Mutating a nanobody against a Centruroides profilin-5-like protein

How does a nanobody fit a surface where greasy side chains lie beside a charged arginine and several polar groups? That is the problem posed by this site on a profilin-5-like protein from Centruroides: nonpolar groups need covering, while polar groups that lose their water need new partners.

Target sequence: MSWSQYVTRLTNIPVGQGKCIFAAFHNLSDGKCFAQEPSRSPNVSPEEIKCIKRGFNSPGILFTSGVTLKGLRFVYLTSIDNTILARKRNLGCVIIKCPKLHAVLIGIYSCNETVNNVFKQMAEIVESCNYPSI

Starting nanobody: EVQLQESGGGLVQAGGSLRLSCAASGRTSSILNVGWFRQAPGKEREFVAEIFWRNGSPYYADSVKGRFTISRDNAKNTVYLQMNSLKPEDTAVYYCAAGNLRTFSLDYWGQGTQVTVSS

Predicted structure:
Amino acid sequence: MSWSQYVTRLTNIPVGQGKCIFAAFHNLSDGKCFAQEPSRSPNVSPEEIKCIKRGFNSPGILFTSGVTLKGLRFVYLTSIDNTILARKRNLGCVIIKCPKLHAVLIGIYSCNETVNNVFKQMAEIVESCNYPSI
Amino acid sequence: EVQLQESGGGLVQAGGSLRLSCAASGRTSSILNVGWFRQAPGKEREFVAEIFWRNGSPYYADSVKGRFTISRDNAKNTVYLQMNSLKPEDTAVYYCAAGNLRTFSLDYWGQGTQVTVSS
């Protein structure tokens, strides 16, 4: 299954079942996107990924910096294992590190979803990912 | 484990108010978040509101913003849903649920409490 098919799956989940409005894979080494949906949406920048990478190593800094995605600053909520959670008004995000890929999976969801269902859908994809770094 | 008990449901006229309670007991330190969900007859269960356990950060579905307020009493391990300006379309069974801190799954559910809003 292609990386595009994974991010498309997350955006095609029915509302209320863990649907993302945006999903993307980024390489942790250079911060570049290698799949996203919607494909024509603004990207999460390599600099934003660099900040996320530092946040995984030192979560305390995220209380000050927040989590910025596509120029939108989300208020940091918590980190557990390879996962960062953050919120902004009517949006939330889940960011899961994919160690085997040397990558992160990013999901942004609207207020009609629970973080719990969004995480479940994203975690299933991370578990399915068996590929080395791109 | 965690046990949840809802209370405060009832019959109310449109424009009225109700306050629902969700009392948590057991290993409450294992809670990530507590959410309120509702299910009307013939419809799918839908998200209403949630609050993160440790920092009290609230989040609301569009349909209830400005009318409903979620809060937590730390001393009582109880989450409240203040429902104002109630409408007939708010009629449903309301459930509270708690997310497991380690799995993020909504592992713990209450039995539900009926809210009926008459026109």
């Amino acid at each position: 299954m292609s990386w595009s098919q994974y991010v498309t799956r997350l955006t095609n989940i029915p509302v209320g079942q863990g649907k993302c409005i945006f999903a993307a894979f980024h390489n942790l080494s250079d911060g570049k996107c290698f799949a996203q949906e919607p494909s024509r949406s603004p990207n999460v920048s390599p600099e934003e990924i660099k900040c996320i990478k530092r946040g995984f190593n030192s979560p305390g800094i995220l209380f000050t910096s927040g989590v910025t995605l596509k120029g939108l600053r989300f208020v940091y909520l918590t980190s557990i294992d390879n996962t960062i959670l953050a919120r902004k008004r009517n949006l939330g995000c889940v960011i899961i590190k994919c160690p085997k890929l040397h990558a992160v999976l990013i999901g942004i969801y609207s207020c009609n979803e629970t973080v719990n269902n969004v995480f479940k859908q994203m975690a299933e994809i991370v578990e399915s990912c068996n590929y080395p770094s791109i | 484990e965690v046990q949840l008990q809802e209370s405060g449901g009832g019959l109310v006229q449109a424009g009225g108010s109700l306050r629902l309670s969700c009392a948590a007991s057991g290993r409450t330190s294992s809670i990530l978040n507590v959410g309120w969900f509702r299910q009307a007859p013939g419809k799918e269960r839908e998200f209403v509101a949630e609050i993160f356990w440790r920092n009290g950060s609230p989040y609301y579905a569009d349909s209830v913003k400005g009318r409903f307020t979620i809060s937590r009493d730390n001393a009582k391990n109880t989450v409240y849903l203040q429902m104002n300006s109630l409408k007939p379309e708010d009629t449903a069974v309301y459930y509270c649920a708690a997310g497991n801190l380690r799995t993020f799954s909504l592992d713990y559910w209450g039995q539900g409490t009926q809210v009926t809003v008459s026109s």

Residues are numbered sequentially along each chain, not by an antibody scheme. All structures here are predicted, and every effect comes from comparing modelled interfaces rather than from measurement.

At the start, the binder's CDR3 lays F104 against target I80, T83, L85 and F119. In CDR2, binder E50 and Y59 meet target R87, while framework residues F37 and F47 rest on target T114. Each round mutates the parent, meaning the best design so far.

1. Problem: Binder L101 in CDR3 only grazes target I80. What does L101T do? Solution: Predicted affinity is essentially unchanged, and the parent stays. Threonine grazes I80 too, so the contact is probably too slight for this change in size and polarity to matter.

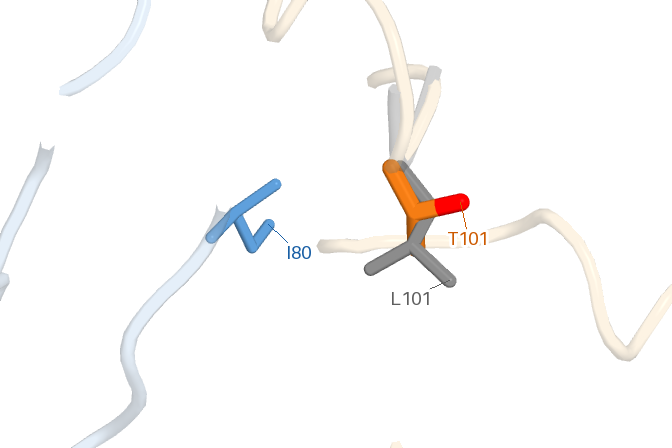
L101T beside target I80, with the old side chain in gray, the new one in orange and the target in blue. In every panel, a dashed line is a polar contact in that particular model; the discussion ignores those that don't recur across predictions.

2. Problem: In CDR3, binder G99 brushes target N116, and L101 brushes target I80. What follows from G99Y with L101I? Solution: Predicted binding is weaker, and no reliable pose emerges. Tyrosine may crowd the space or restrict a loop that glycine leaves flexible, but the two mutations are not separated.

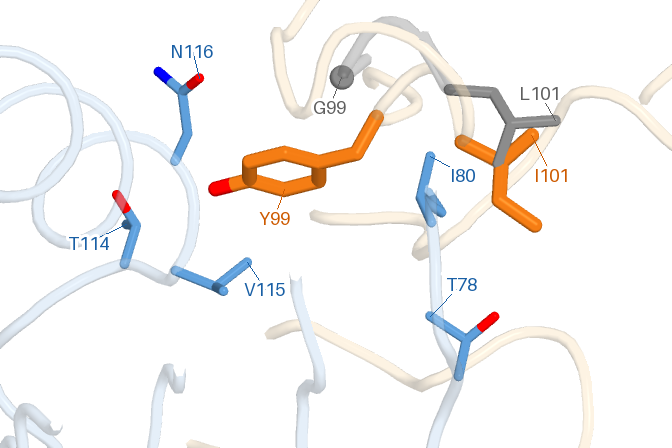
G99Y and L101I with target I80, T114 and N116.

3. Problem: Binder E50 in CDR2 forms a salt bridge with target R87. How does E50K fare? Solution: It is expected to reduce affinity. The variant cannot be placed with confidence, but lysine would put a positive charge beside the arginine, plausibly turning attraction into repulsion.

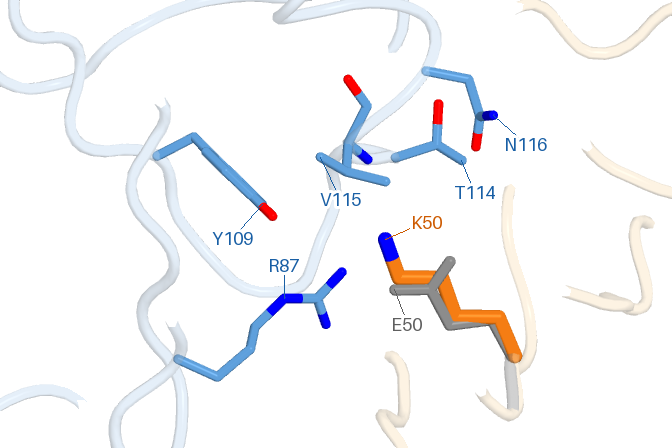
E50K overlaid on the parent's pose, near target R87 and T114.

4. Problem: Binder Y59 in CDR2 lies against target R87, N90 and C111 and hydrogen-bonds to the backbone of N90, S110 and C111. Binder G99 skims target N116. What about Y59H with G99D? Solution: Predicted affinity falls, and the pose is uncertain. The shorter histidine may miss those backbone groups, or position 99 may tolerate side chains poorly, which would also fit round 2.

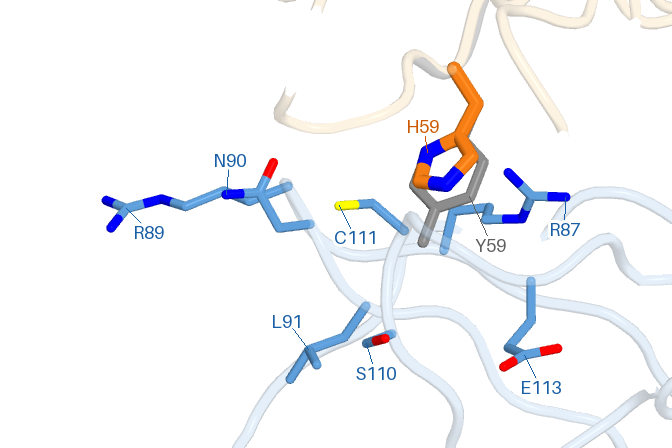
Y59H overlaid on the parent's pose, with target R87, N90, S110 and C111.

5. Problem: Binder F104 in CDR3 covers target I80, T83, L85 and F119, and its backbone hydrogen-bonds to target N116. What is the effect of F104I? Solution: Predicted affinity rises sharply, and this becomes the parent. Isoleucine keeps all those contacts. Elsewhere, binder D62 gains a backbone hydrogen bond to target N112, while binder F52 leaves target L85. The compact, branched side chain may fit this largely nonpolar patch better, letting the nanobody settle slightly differently.

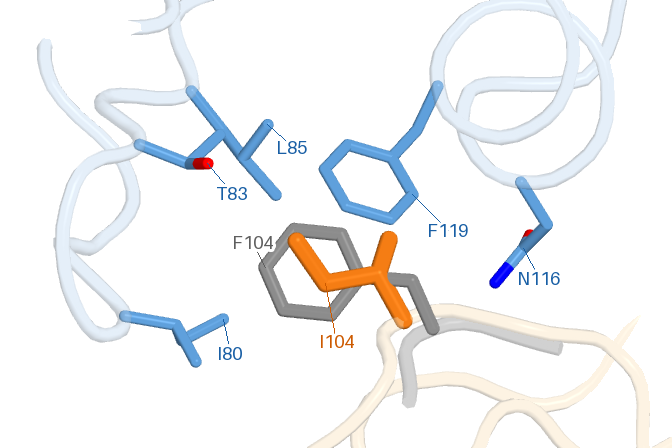
F104I among target I80, T83, L85, N116 and F119.

6. Problem: Binder N55 in CDR2 lightly touches target L77, and I104 occupies the nonpolar patch. What do N55I and I104A do together? Solution: Predicted binding is much weaker, with no dependable pose. Alanine is probably too small to cover the patch, although N55I may contribute.

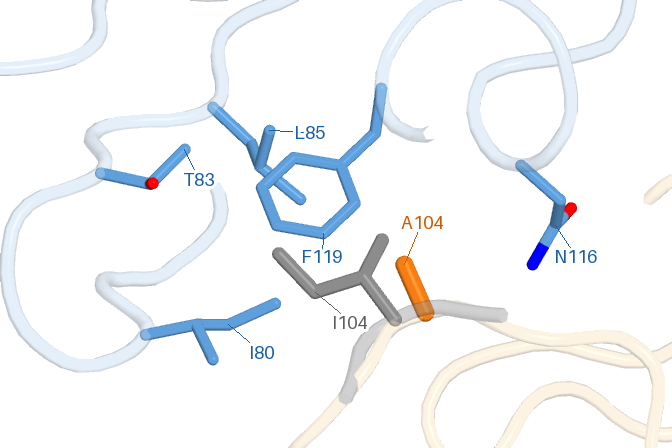
I104A facing target I80, T83, L85 and F119.

7. Problem: In the current parent, binder Y59 rests only on target R87, while L101 grazes target I80. What comes of Y59D with L101I? Solution: The pair is expected to enhance affinity, and both mutations carry forward. D59 stays against R87 and adds a salt bridge to it, I101 still just grazes I80, and binder framework residue K65 now meets target C111. Charge pairing is a plausible cause, but neither mutation is tested alone.

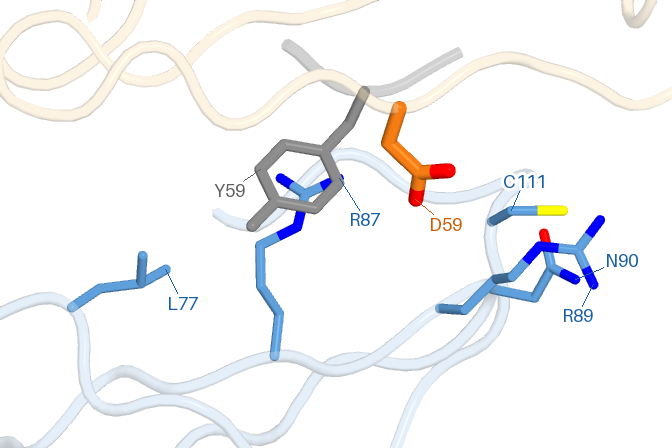
Y59D near target R87, R89, N90 and C111.

8. Problem: Binder E50 now hydrogen-bonds to target T114 as well as pairing with R87. What happens with E50L? Solution: The mutation is predicted to be strongly deleterious, and the binder has no trustworthy placement. Leucine can make neither polar interaction. Together with E50K, this suggests that the negative charge itself matters here.

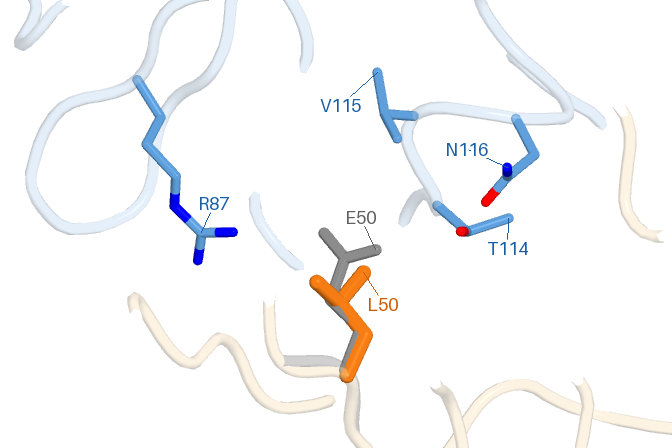
E50L overlaid on the parent's pose, beside target R87 and T114.

9. Problem: Binder D59 pairs with target R87, and S105 in CDR3 skims target N116. How do D59Y and S105R fare? Solution: Predicted binding is stronger, making this the new parent. The restored tyrosine lies against target R87 and L91 and hydrogen-bonds to the L91 backbone. R105 lightly touches target N116, F119, K120 and A123, while binder E50 loses its bond to target T114. The tyrosine's new seating or the arginine's reach along the helix could account for the gain.

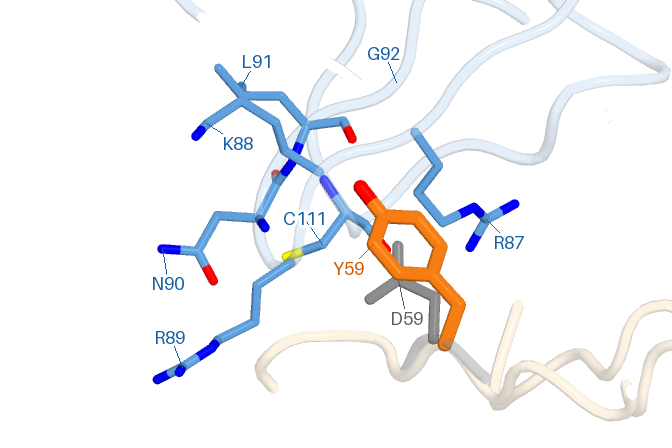
D59Y with target R87, N90, L91 and C111.

10. Problem: In CDR2, binder R54 hydrogen-bonds to the backbone of target L77, and Y59 engages target R87 and L91. What results from R54L with Y59D? Solution: Predicted affinity falls. L54 makes no lasting contact, and D59 touches target R87 and C111 without a salt bridge. Binder E50 regains its bond to target T114, which apparently does not offset losing the bonds to the target backbone.

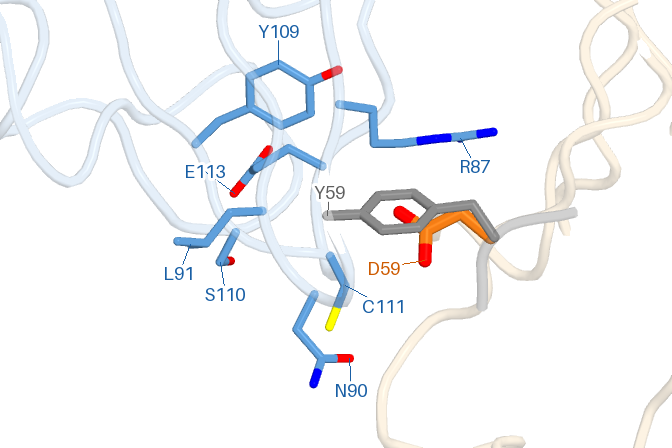
Y59D beside target R87, L91 and C111.

11. Problem: Binder R54 bonds to the target L77 backbone, while I104 covers target I80, T83, L85 and F119. What about R54D with I104L? Solution: This pair is expected to reduce affinity greatly. D54 has no steady partner, and L104 loses L85 while keeping its other contacts. Binder D62 also stops resting against target N112. The missing hydrogen bond, leucine's different branching, or both may be responsible.

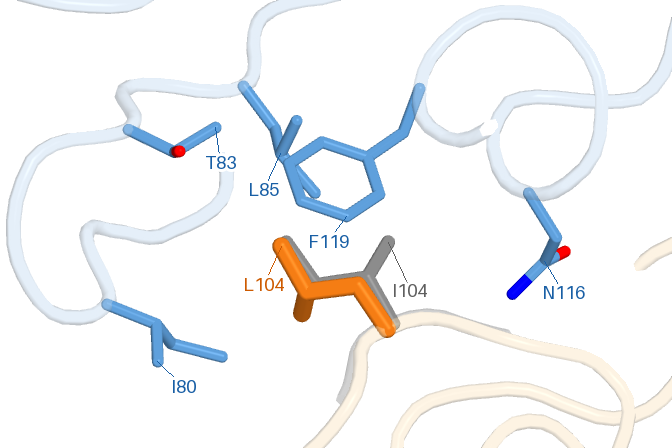
I104L among target I80, T83, L85 and F119.

12. Problem: Binder Y59 sits on target R87 and L91, and T103 in CDR3 brushes target F119. What do Y59D and T103S bring? Solution: Predicted binding is far weaker. D59 forms a salt bridge with R87 and touches target C111 but gives up L91, while S103 still brushes F119. Losing L91 may matter, since the tyrosine replaced in round 7 lacks that contact. Even so, the contacts do not fully explain so large a drop, and T103S may share in it.

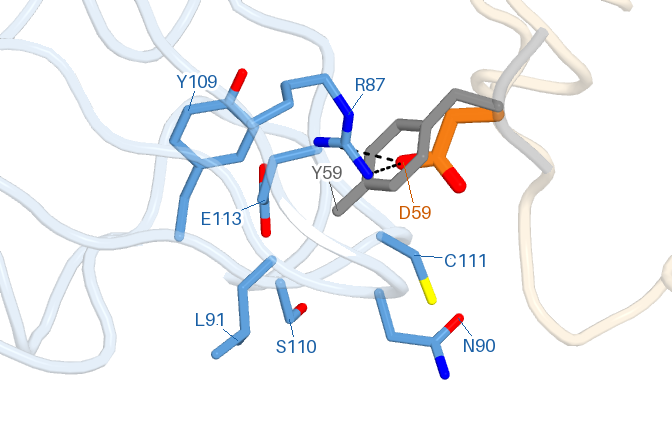
Y59D with target R87, N90, L91 and C111.

13. Problem: Binder N33 in CDR1 hydrogen-bonds to target N116, and L106 in CDR3 leans on the same residue. What is the effect of N33Y with L106N? Solution: Predicted affinity falls steeply, and no convincing pose is found. A bulky ring may crowd N116, and asparagine offers less nonpolar cover than leucine, so either could unsettle this spot.

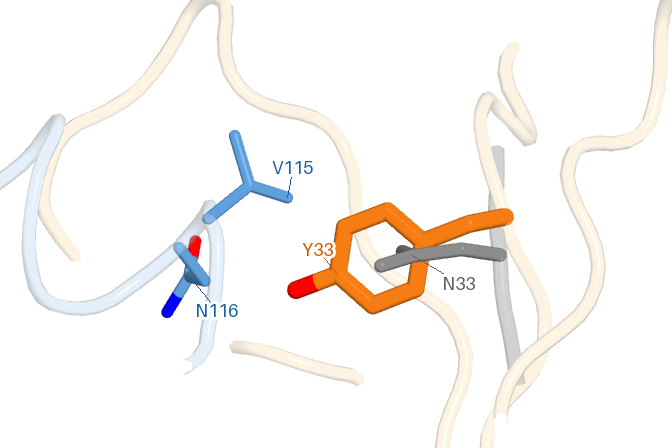
N33Y next to target V115 and N116.

14. Problem: Binder F52 in CDR2 contacts target L77, R87 and V115, while R105 skims the target helix around F119. What follows from F52D with R105S? Solution: The combination is predicted to be highly deleterious. The nanobody adopts a different pose, where D52 forms a salt bridge with target R89, and S105 touches target P42 and K70, bonding to the K70 backbone. Losing the aromatic ring may undermine the original arrangement, though its effect is not isolated.

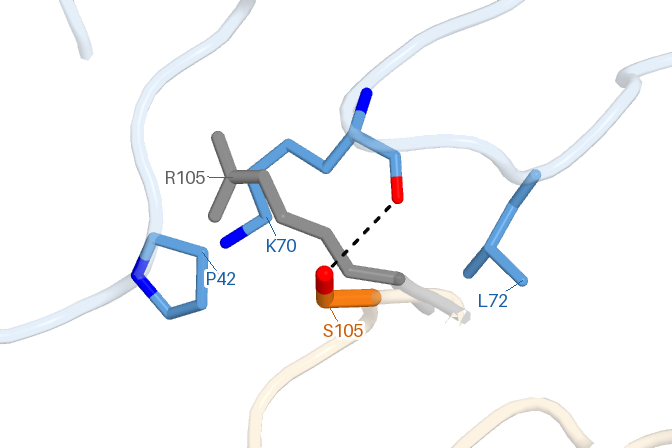
R105S with the parent overlaid on the variant's pose, near target P42, K70 and L72.

15. Problem: Binder R54 and Y59 hydrogen-bond to the target backbone at L77 and L91, respectively. How does R54W with Y59N fare? Solution: Much weaker binding is predicted, and the pose is unresolved. Tryptophan probably cannot reproduce arginine's flexible reach, and asparagine lacks tyrosine's length and ring, so both bonds may be lost.

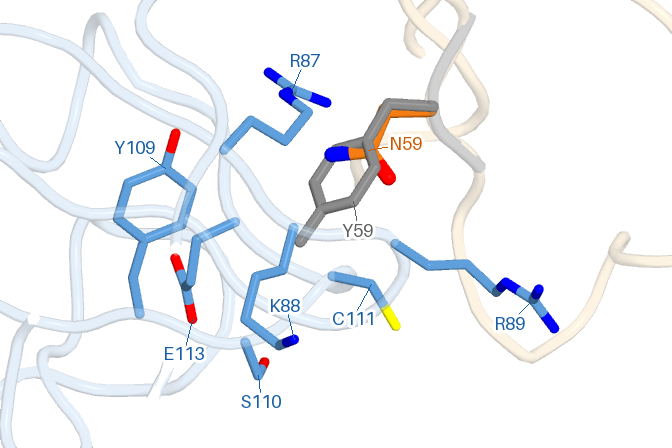
Y59N overlaid on the parent's pose, with target R87, S110 and C111.

16. Problem: Binder N55 makes only glancing contact with target L77. What does N55D do? Solution: It is predicted to be about neutral, and the parent is retained. The similarly sized aspartate touches L77 just as lightly, suggesting that this edge position can accept a negative charge.

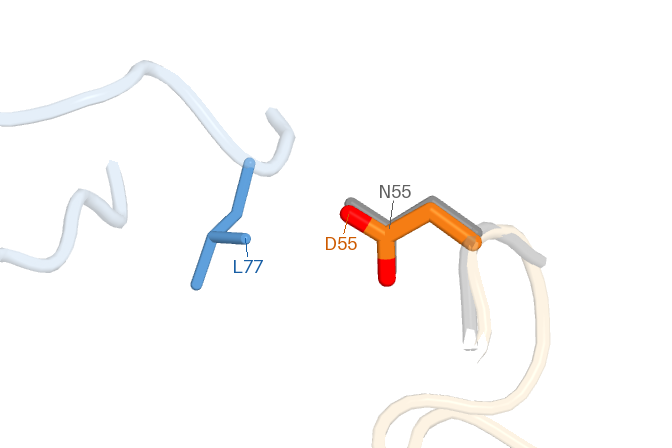
N55D beside target L77.

17. Problem: Binder I104 covers the nonpolar patch, and R105 brushes target N116, F119, K120 and A123. What happens with I104Y and R105Y? Solution: Predicted affinity falls a long way. Y104 keeps the existing contacts and adds a hydrogen bond to the target I80 backbone, Y105 rests on F119 and K120, and binder Y59 gains a bond to the target S110 backbone. These added contacts do not explain the loss, though two neighboring rings may be hard to accommodate.

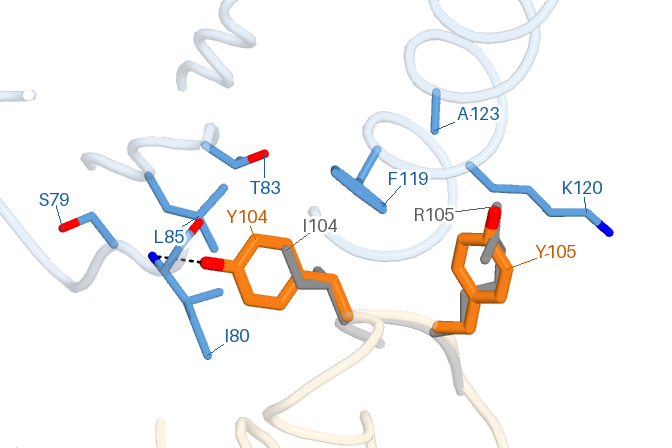
I104Y and R105Y with target I80, L85, F119 and K120.

The best design is the parent from round 9, which carries L101I, F104I and S105R, with position 59 back to tyrosine. Its predicted binding is far stronger than that of the starting nanobody, and its interface is modelled with confidence.

Final nanobody: EVQLQESGGGLVQAGGSLRLSCAASGRTSSILNVGWFRQAPGKEREFVAEIFWRNGSPYYADSVKGRFTISRDNAKNTVYLQMNSLKPEDTAVYYCAAGNIRTIRLDYWGQGTQVTVSS

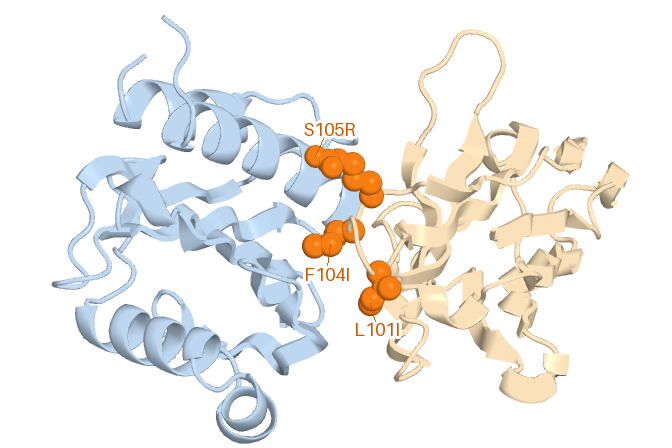
The final complex, with the target in pale blue, the binder in pale orange and the side chains that differ from the start as orange spheres.

The predictions favor a medium-sized, branched, nonpolar side chain at binder position 104, covering target I80, T83, L85 and F119. Isoleucine there gives the only gain traced to a single mutation. Alanine, leucine and tyrosine all appear in designs with much weaker predicted binding, although always beside a second mutation.

Around target R87, the predictions favor glutamate at binder position 50 and, less certainly, phenylalanine at 52. Position 59 depends on context: aspartate accompanies one gain, but tyrosine seems preferable once it reaches target L91. The models also favor keeping binder R54 bonded to the target L77 backbone, and binder N33 and L106 around target N116. Binder I101 and R105 touch only lightly, and their individual value is unresolved.

The changes to avoid, on these predictions, are removing or reversing the charge at binder position 50 and, more tentatively, replacing G99 or placing aromatic rings at both 104 and 105. Peripheral positions 55 and 101 tolerate modest changes, while at the center a suitable shape appears to count for more than extra contacts.